# Antibody Fv design against the ferredoxin CadC

The target, CadC, a putative ferredoxin of a Sphingomonadaceae Rieske oxygenase complex: MSISADDAASWHPITRSELIPEGEIFAATFGDREIAVYNVSGTFYATSNICTHAFALLSDGWLEDCVVECPLHNARFDVRDGAALASPAEGSLQCYPVRVADGVVEVSF

The starting Fv, heavy and light chains: VH: QVQLVESGGNVVQPGRSLRLSCTASGFIIIDARMHWVRQAPDKGLEWVAIILAKSDVKFYADSVKGRFTISRDNSKDTLYLQMNSLRAEDTAVYYCAKEEWGRGDEGRMDVWGQGTTVTVSS VL: DIQMTQSPSTLSASVGDRVTITCRASQSIDDDLAWYQQKPGKAPKLLIYKADELESGVPSRFSGSGSGTEFTLTISGLQPDDFATYYCQQSWTGITFGQGTKVEIK

Backbone model:
Amino acid sequence: MSISADDAASWHPITRSELIPEGEIFAATFGDREIAVYNVSGTFYATSNICTHAFALLSDGWLEDCVVECPLHNARFDVRDGAALASPAEGSLQCYPVRVADGVVEVSF
Amino acid sequence: QVQLVESGGNVVQPGRSLRLSCTASGFIIIDARMHWVRQAPDKGLEWVAIILAKSDVKFYADSVKGRFTISRDNSKDTLYLQMNSLRAEDTAVYYCAKEEWGRGDEGRMDVWGQGTTVTVSS
Amino acid sequence: DIQMTQSPSTLSASVGDRVTITCRASQSIDDDLAWYQQKPGKAPKLLIYKADELESGVPSRFSGSGSGTEFTLTISGLQPDDFATYYCQQSWTGITFGQGTKVEIK
């Protein structure tokens, strides 16, 4: 078997990059996978859209620079690496590779 | 008047399926976080499932995950609970409940239906 | 999972009594605790949210206190309408109810 795990990964289109304005969060669903895509000053990041603390979506929260705040209990995470930044946030968000190909934001999983 | 009315409870054999309905009036169901909570005979309350406001994102108690599905038909202001592979321990009164969404008010179930009874027995 | 333990499981009291029910969380839940009243054959009714906030229309003889892991529901001047089962509920991580406290007439 010569195929690595990276060779088996696939890129999934989210939407056109201009449809996720700077400072905005875009929500996408792939089966059971809920993904948030963030535009931080023209750079795109992607994490799980599920707040690890509460029954909430991060896309319903607020993005300021690289920090997303959950709409419940003000849990905060760094979108670049998923790290929890302040109580009550615990653990880290699953992160996904992201790219822009031909003007389309794509996420790998 | 904000009101919730459950229906669809019945007596069924183990392994069978049943769908519960909860009709909302006095508010728009998509604007609320909606729950199912159950209570076995002579037992306490057990949270079952939530569907989030303005989305199809759902969470389940471990005891029902993979067997139950919460859903909503916004055109009818109706919440559903599809219960598959029913077991004797699913025997309970099932309530739907509306959560008041707001800053500092999470998990506050301010309106409940009257409940509908599900009995799973041979 | 955050477990909620109520005490006592049952208490007997007379009209006019001051009644205190305790709810303990297995970990800190800040103030994300609600109290419900339930009478036989009826749905639960919300009494208190955010540990100490009285729900609209609930008599002022009901009060809640606590934060972190220890919470109390107090009924000052128990009335006949108050004989019921009381449940605490956390909403810090997921949703969990206590096992209930039945308040009976002495």

Numbering ran sequentially along each chain. Heavy R33 hydrogen-bonded to the backbone of target F55, and heavy W47, I50, L52 and F59 packed against that residue. Heavy CDR3 lay on target L72, while light D32 and W92 met target H73. All structures and effects were computed, not measured by experiment. Each mutant was made from the best design so far, called the template.

## Heavy CDR2 and the patch around target F55

The first mutant combined V to D at heavy position 57, which packed on target E34 and L57, with S to L at light position 91, which grazed target H73. It was predicted to bind more weakly. No reliable pose emerged. A carboxylate beside target E34 may have been repelled, but neither replacement was tested alone.

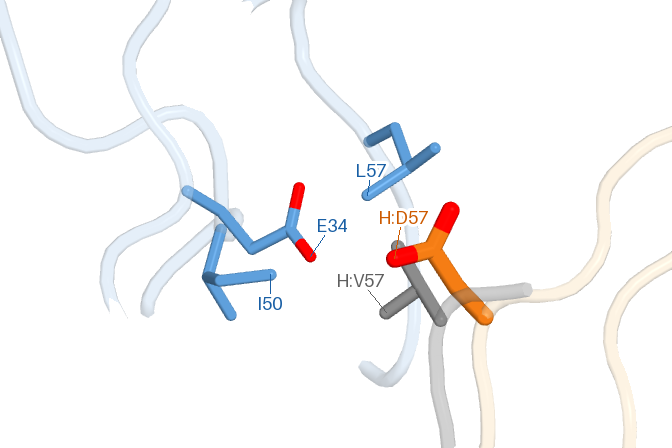
Heavy V to D at position 57, with the old side chain gray, the new one orange and target E34, I50 and L57 blue. Here and below, any dashes link polar atoms that lie close in one sampled model; the discussion ignores those that don't recur across predictions.

Heavy F59 rested on target I50 and F55. Versus the template, F to L at this position bound worse in the model. Leucine kept target F55 but lost I50, probably because it offered less surface than the ring.

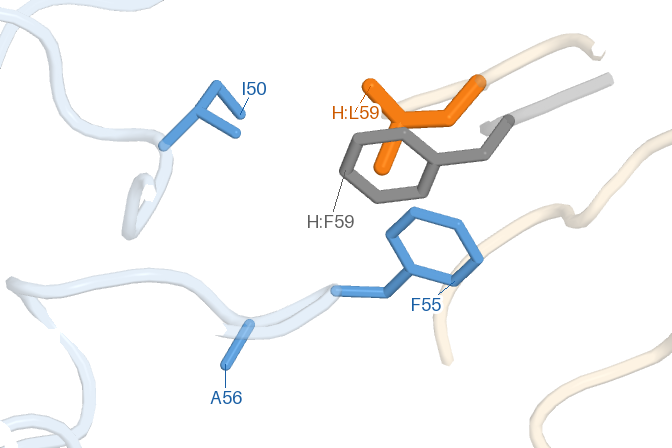
Heavy F to L at position 59, with target I50, F55 and A56.

Next, L to W at heavy position 52, which touched target F55, A56 and L57, accompanied D to N at light position 32, a hydrogen-bond partner of target H73. This mutant was expected to bind far less avidly. Its placement was uncertain. The bulky indole may have crowded the patch, although the light replacement could have contributed.

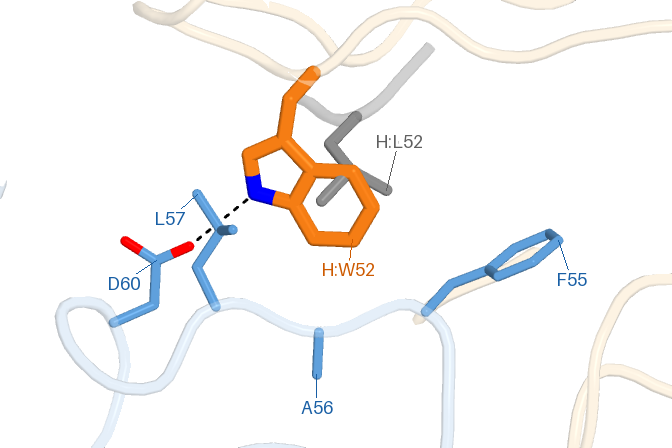
Heavy L to W at position 52, with target F55, A56, L57 and D60.

Heavy S55 only brushed target L57. With S to N at this position, predicted binding stayed about level. Asparagine remained just as peripheral. Heavy R103 gained packing on target W62 and a salt bridge to target E69, without evident benefit.

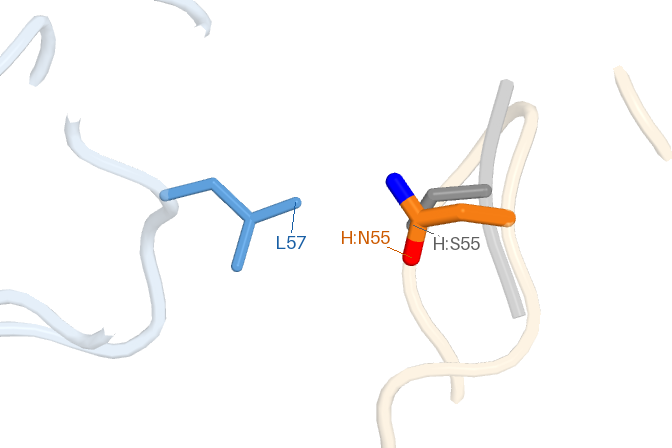
Heavy S to N at position 55, with target L57.

Following F to M at heavy position 59, the ring on target I50 and F55, the target was predicted to be bound worse than by the template. Methionine kept both contacts, so reach alone seemed insufficient; a rigid aromatic face may have packed better.

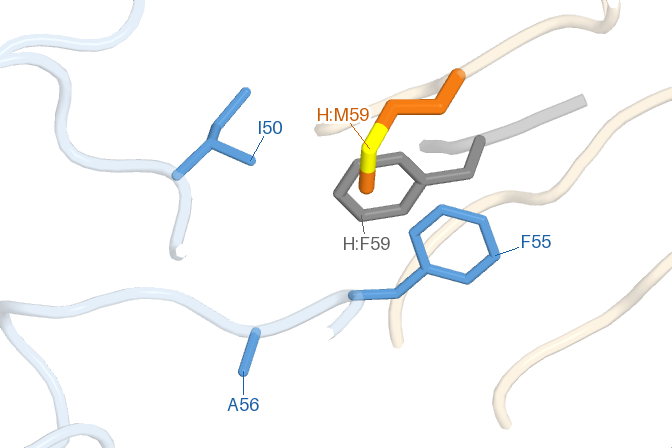
Heavy F to M at position 59, with target I50, F55 and A56.

## Heavy R33, heavy CDR2 and the light loops

R to Y at heavy position 33, the partner of the target F55 backbone, was examined with T to L at light position 93, which skimmed target H53. Computed binding was diminished. The model found no dependable pose. Losing arginine's hydrogen bond was a plausible cause, though the pair left this unresolved.

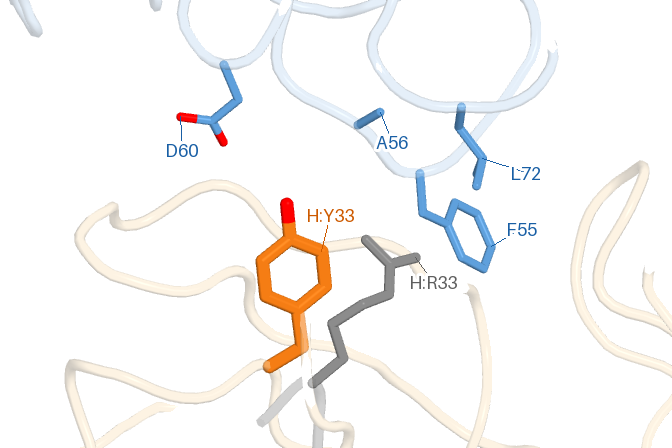
Heavy R to Y at position 33, with target F55, A56, D60 and L72.

Another mutant joined F to W at heavy position 59, over target I50 and F55, with T to I at light position 93, at the edge of target H53. It was predicted to bind about as strongly as before. Both positions kept their contacts, and heavy W101 gained target P71. This fitted an aromatic preference at heavy 59, though the two effects were not separated.

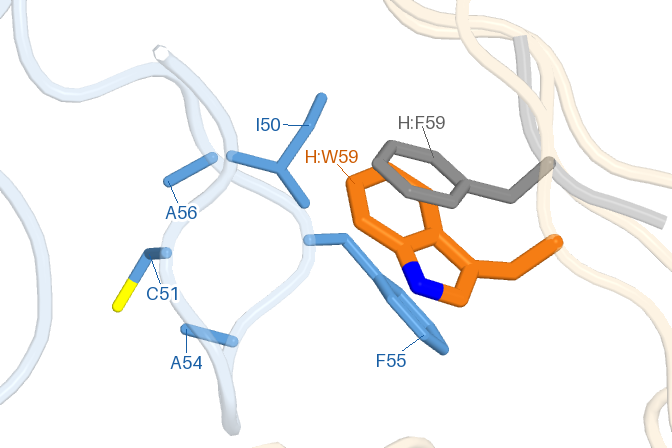
Heavy F to W at position 59, with target I50, F55 and A56.

I to T at heavy position 50, against target F55, was paired with L to W at heavy position 52, against target F55, A56 and L57. Versus the template, the pair bound far worse in the model. No trustworthy pose remained. Both mutants with this tryptophan fared badly, suggesting limited room, but threonine also removed hydrophobic surface.

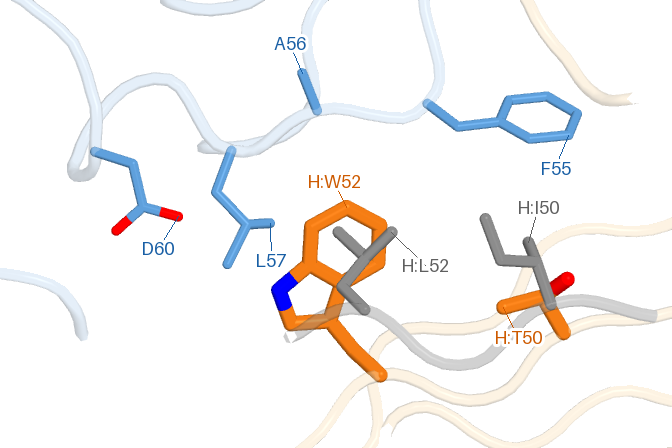
Heavy I to T at position 50 and L to W at position 52, with target F55, A56, L57 and D60.

The mutant with F to Q at heavy position 59 replaced the ring covering target I50 and F55. It was expected to bind less avidly than the template. The complex could not be modelled with confidence; a polar amide probably suited these nonpolar neighbours poorly.

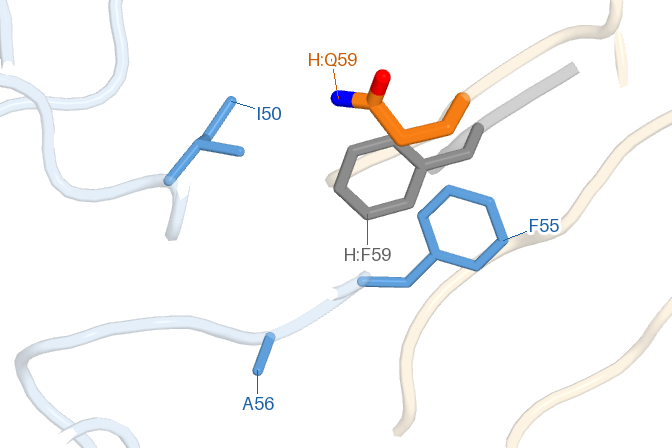
Heavy F to Q at position 59, with target I50, F55 and A56.

F to Q at heavy position 59 was then combined with I to P at heavy position 50, both sites that packed on target F55. Predicted binding fell steeply. The pose was again unresolved. The drop exceeded that of glutamine alone, so proline probably added harm by removing packing or distorting the backbone.

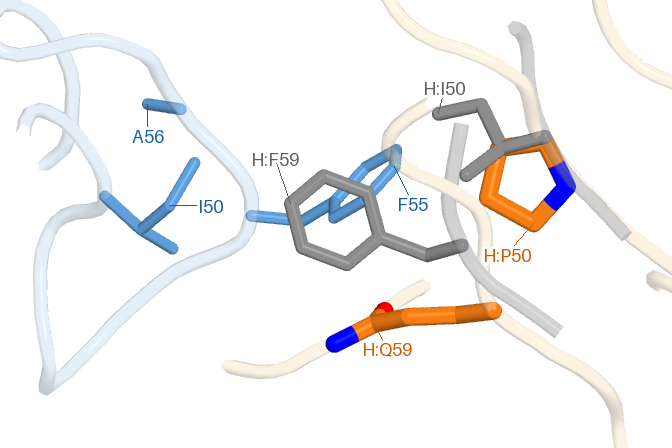
Heavy I to P at position 50 and F to Q at position 59, with target I50, F55 and A56.

In the light chain, D to L at position 32, which hydrogen-bonded to and packed on target H73, came with G to D at position 94, which scarcely reached target F55. The target was predicted to be bound about as well as by the template. Leucine kept only the packing, aspartate settled against target F55, and heavy R103 picked up target W62 and E69. Gains may have offset the lost hydrogen bond.

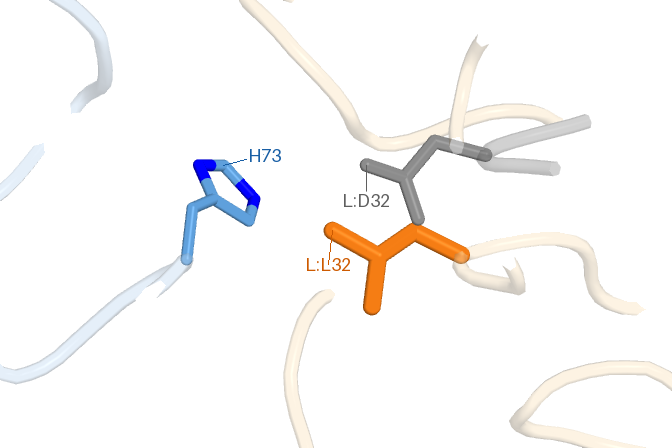
Light D to L at position 32, with target H73.

## Heavy CDR3, heavy R33 and target L72

G to E at heavy position 102, which had no steady contact, was examined with E to D at heavy position 106, which packed on target L72. Computed binding was enhanced, and this mutant became the template. Heavy E102 merely grazed target L72, while heavy D106 kept its packing and hydrogen-bonded to target H73. Heavy R103 packed on target W62 and bonded to the backbone of target D60, and heavy G104 made a backbone-to-backbone hydrogen bond with target P71. The loop apparently seated more closely, though neither replacement could be credited alone.

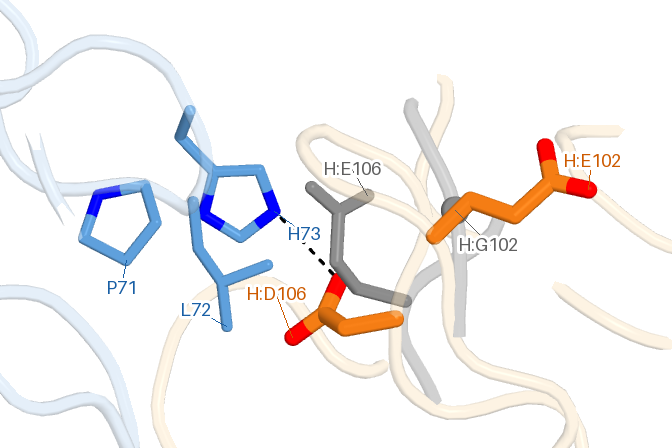
Heavy G to E at position 102 and E to D at position 106, with target P71, L72 and H73.

Following R to F at heavy position 33, which hydrogen-bonded to the target F55 backbone, the binder was predicted to bind far more weakly. Phenylalanine could donate no such bond and hardly met target F55. The bonds from heavy R103 to target D60 and heavy D106 to target H73 also vanished, suggesting that arginine helped position the wider interface.

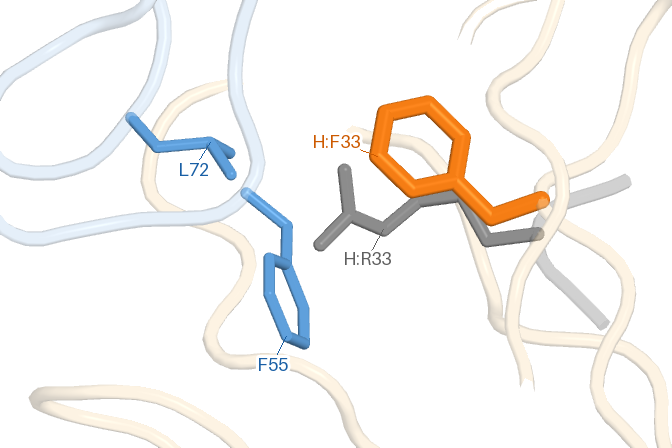
Heavy R to F at position 33, with target F55 and L72.

Heavy E100 made no lasting contact with the target. Versus the template, E to P at this position bound far better in the model and was carried forward. Proline made no steady contact either, so contacts did not explain the gain. It may have stiffened CDR3 in a suitable shape or removed an unhelpful charge.

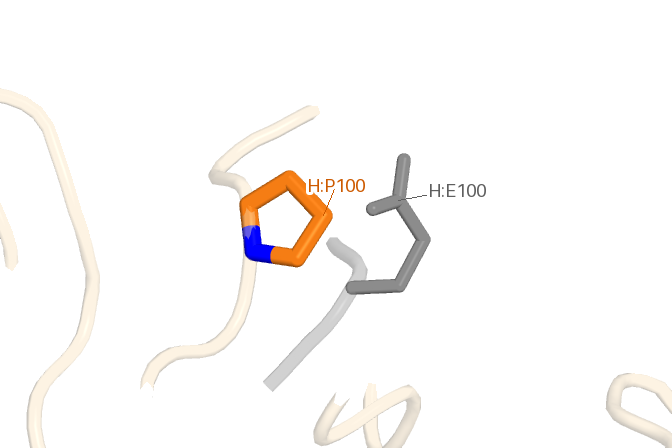
Heavy E to P at position 100, with no target residue close enough to be drawn.

Heavy D105 lightly touched target L72. The mutant with D to A at this position was expected to bind less avidly than the template. Alanine touched just as lightly, but heavy D106 lost its packing on target L72 and its bond to target H73. Aspartate had probably supported the loop's shape.

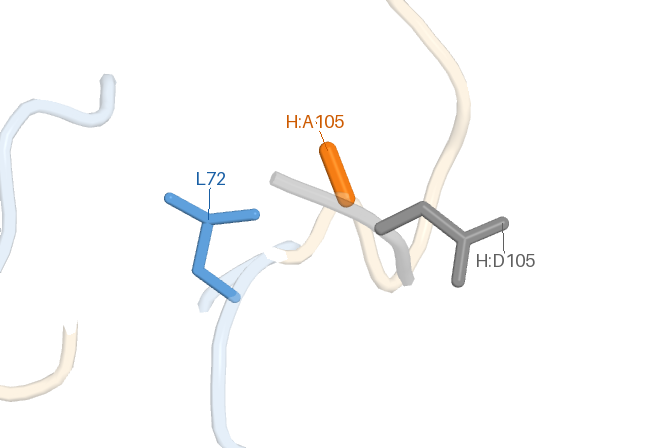
Heavy D to A at position 105, with target L72.

## Light CDR3 and target F55

Light I95 packed on target F55. With I to K at this position, predicted binding went down. Lysine still met target F55 and light D32 gained packing on target H73, but heavy W101 left target D60 and light W92 lost its backbone bond to target H73. A charge beside the hydrophobic cluster may have shifted the fit.

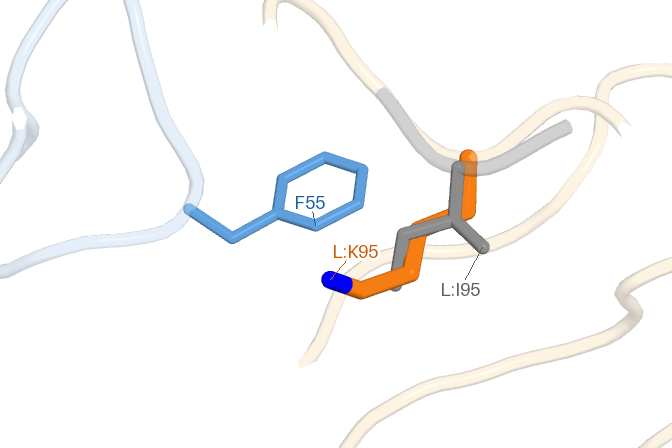
Light I to K at position 95, with target F55.

## The interface as a whole

The best design carried three heavy replacements: E to P at position 100, G to E at position 102 and E to D at position 106. It was predicted to bind far better than the start, with a confidently modelled interface.

Its sequence: VH: QVQLVESGGNVVQPGRSLRLSCTASGFIIIDARMHWVRQAPDKGLEWVAIILAKSDVKFYADSVKGRFTISRDNSKDTLYLQMNSLRAEDTAVYYCAKEPWERGDDGRMDVWGQGTTVTVSS VL: DIQMTQSPSTLSASVGDRVTITCRASQSIDDDLAWYQQKPGKAPKLLIYKADELESGVPSRFSGSGSGTEFTLTISGLQPDDFATYYCQQSWTGITFGQGTKVEIK

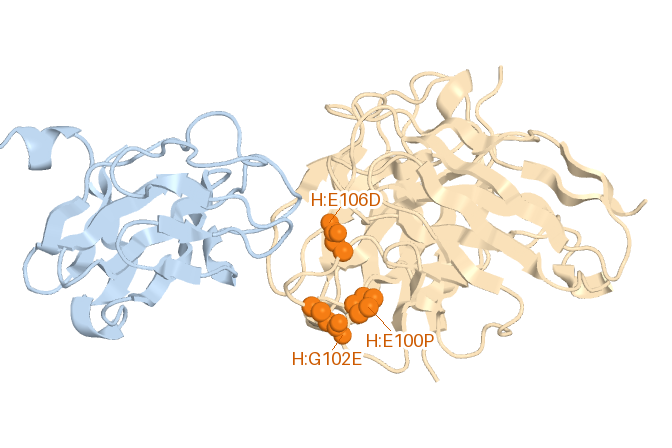
The whole final complex, with the target pale blue, the binder pale orange and side chains that differ from the start as orange spheres.

The predictions favored enclosing target F55 with nonpolar side chains: heavy W47, aliphatic residues at heavy 50 and 52 and light 95, and an aromatic ring at heavy 59, with heavy V57 alongside. They favored arginine at heavy 33 for the target F55 backbone.

On the other side, they favored a CDR3 with proline at heavy 100 and aspartate at heavy 105, presenting heavy W101, R103 and G104 to target D60, W62, P71 and L72. Target H73 took hydrogen bonds from heavy D106, light D32 and the backbone of light W92, whose ring packed on target H53, H73 and P88.

The predictions disfavored aromatic replacements at heavy 33, non-aromatic ones at heavy 59, proline at heavy 50 and lysine at light 95. Tryptophan at heavy 52 and aspartate at heavy 57 also looked best avoided, although both were seen only in double mutants.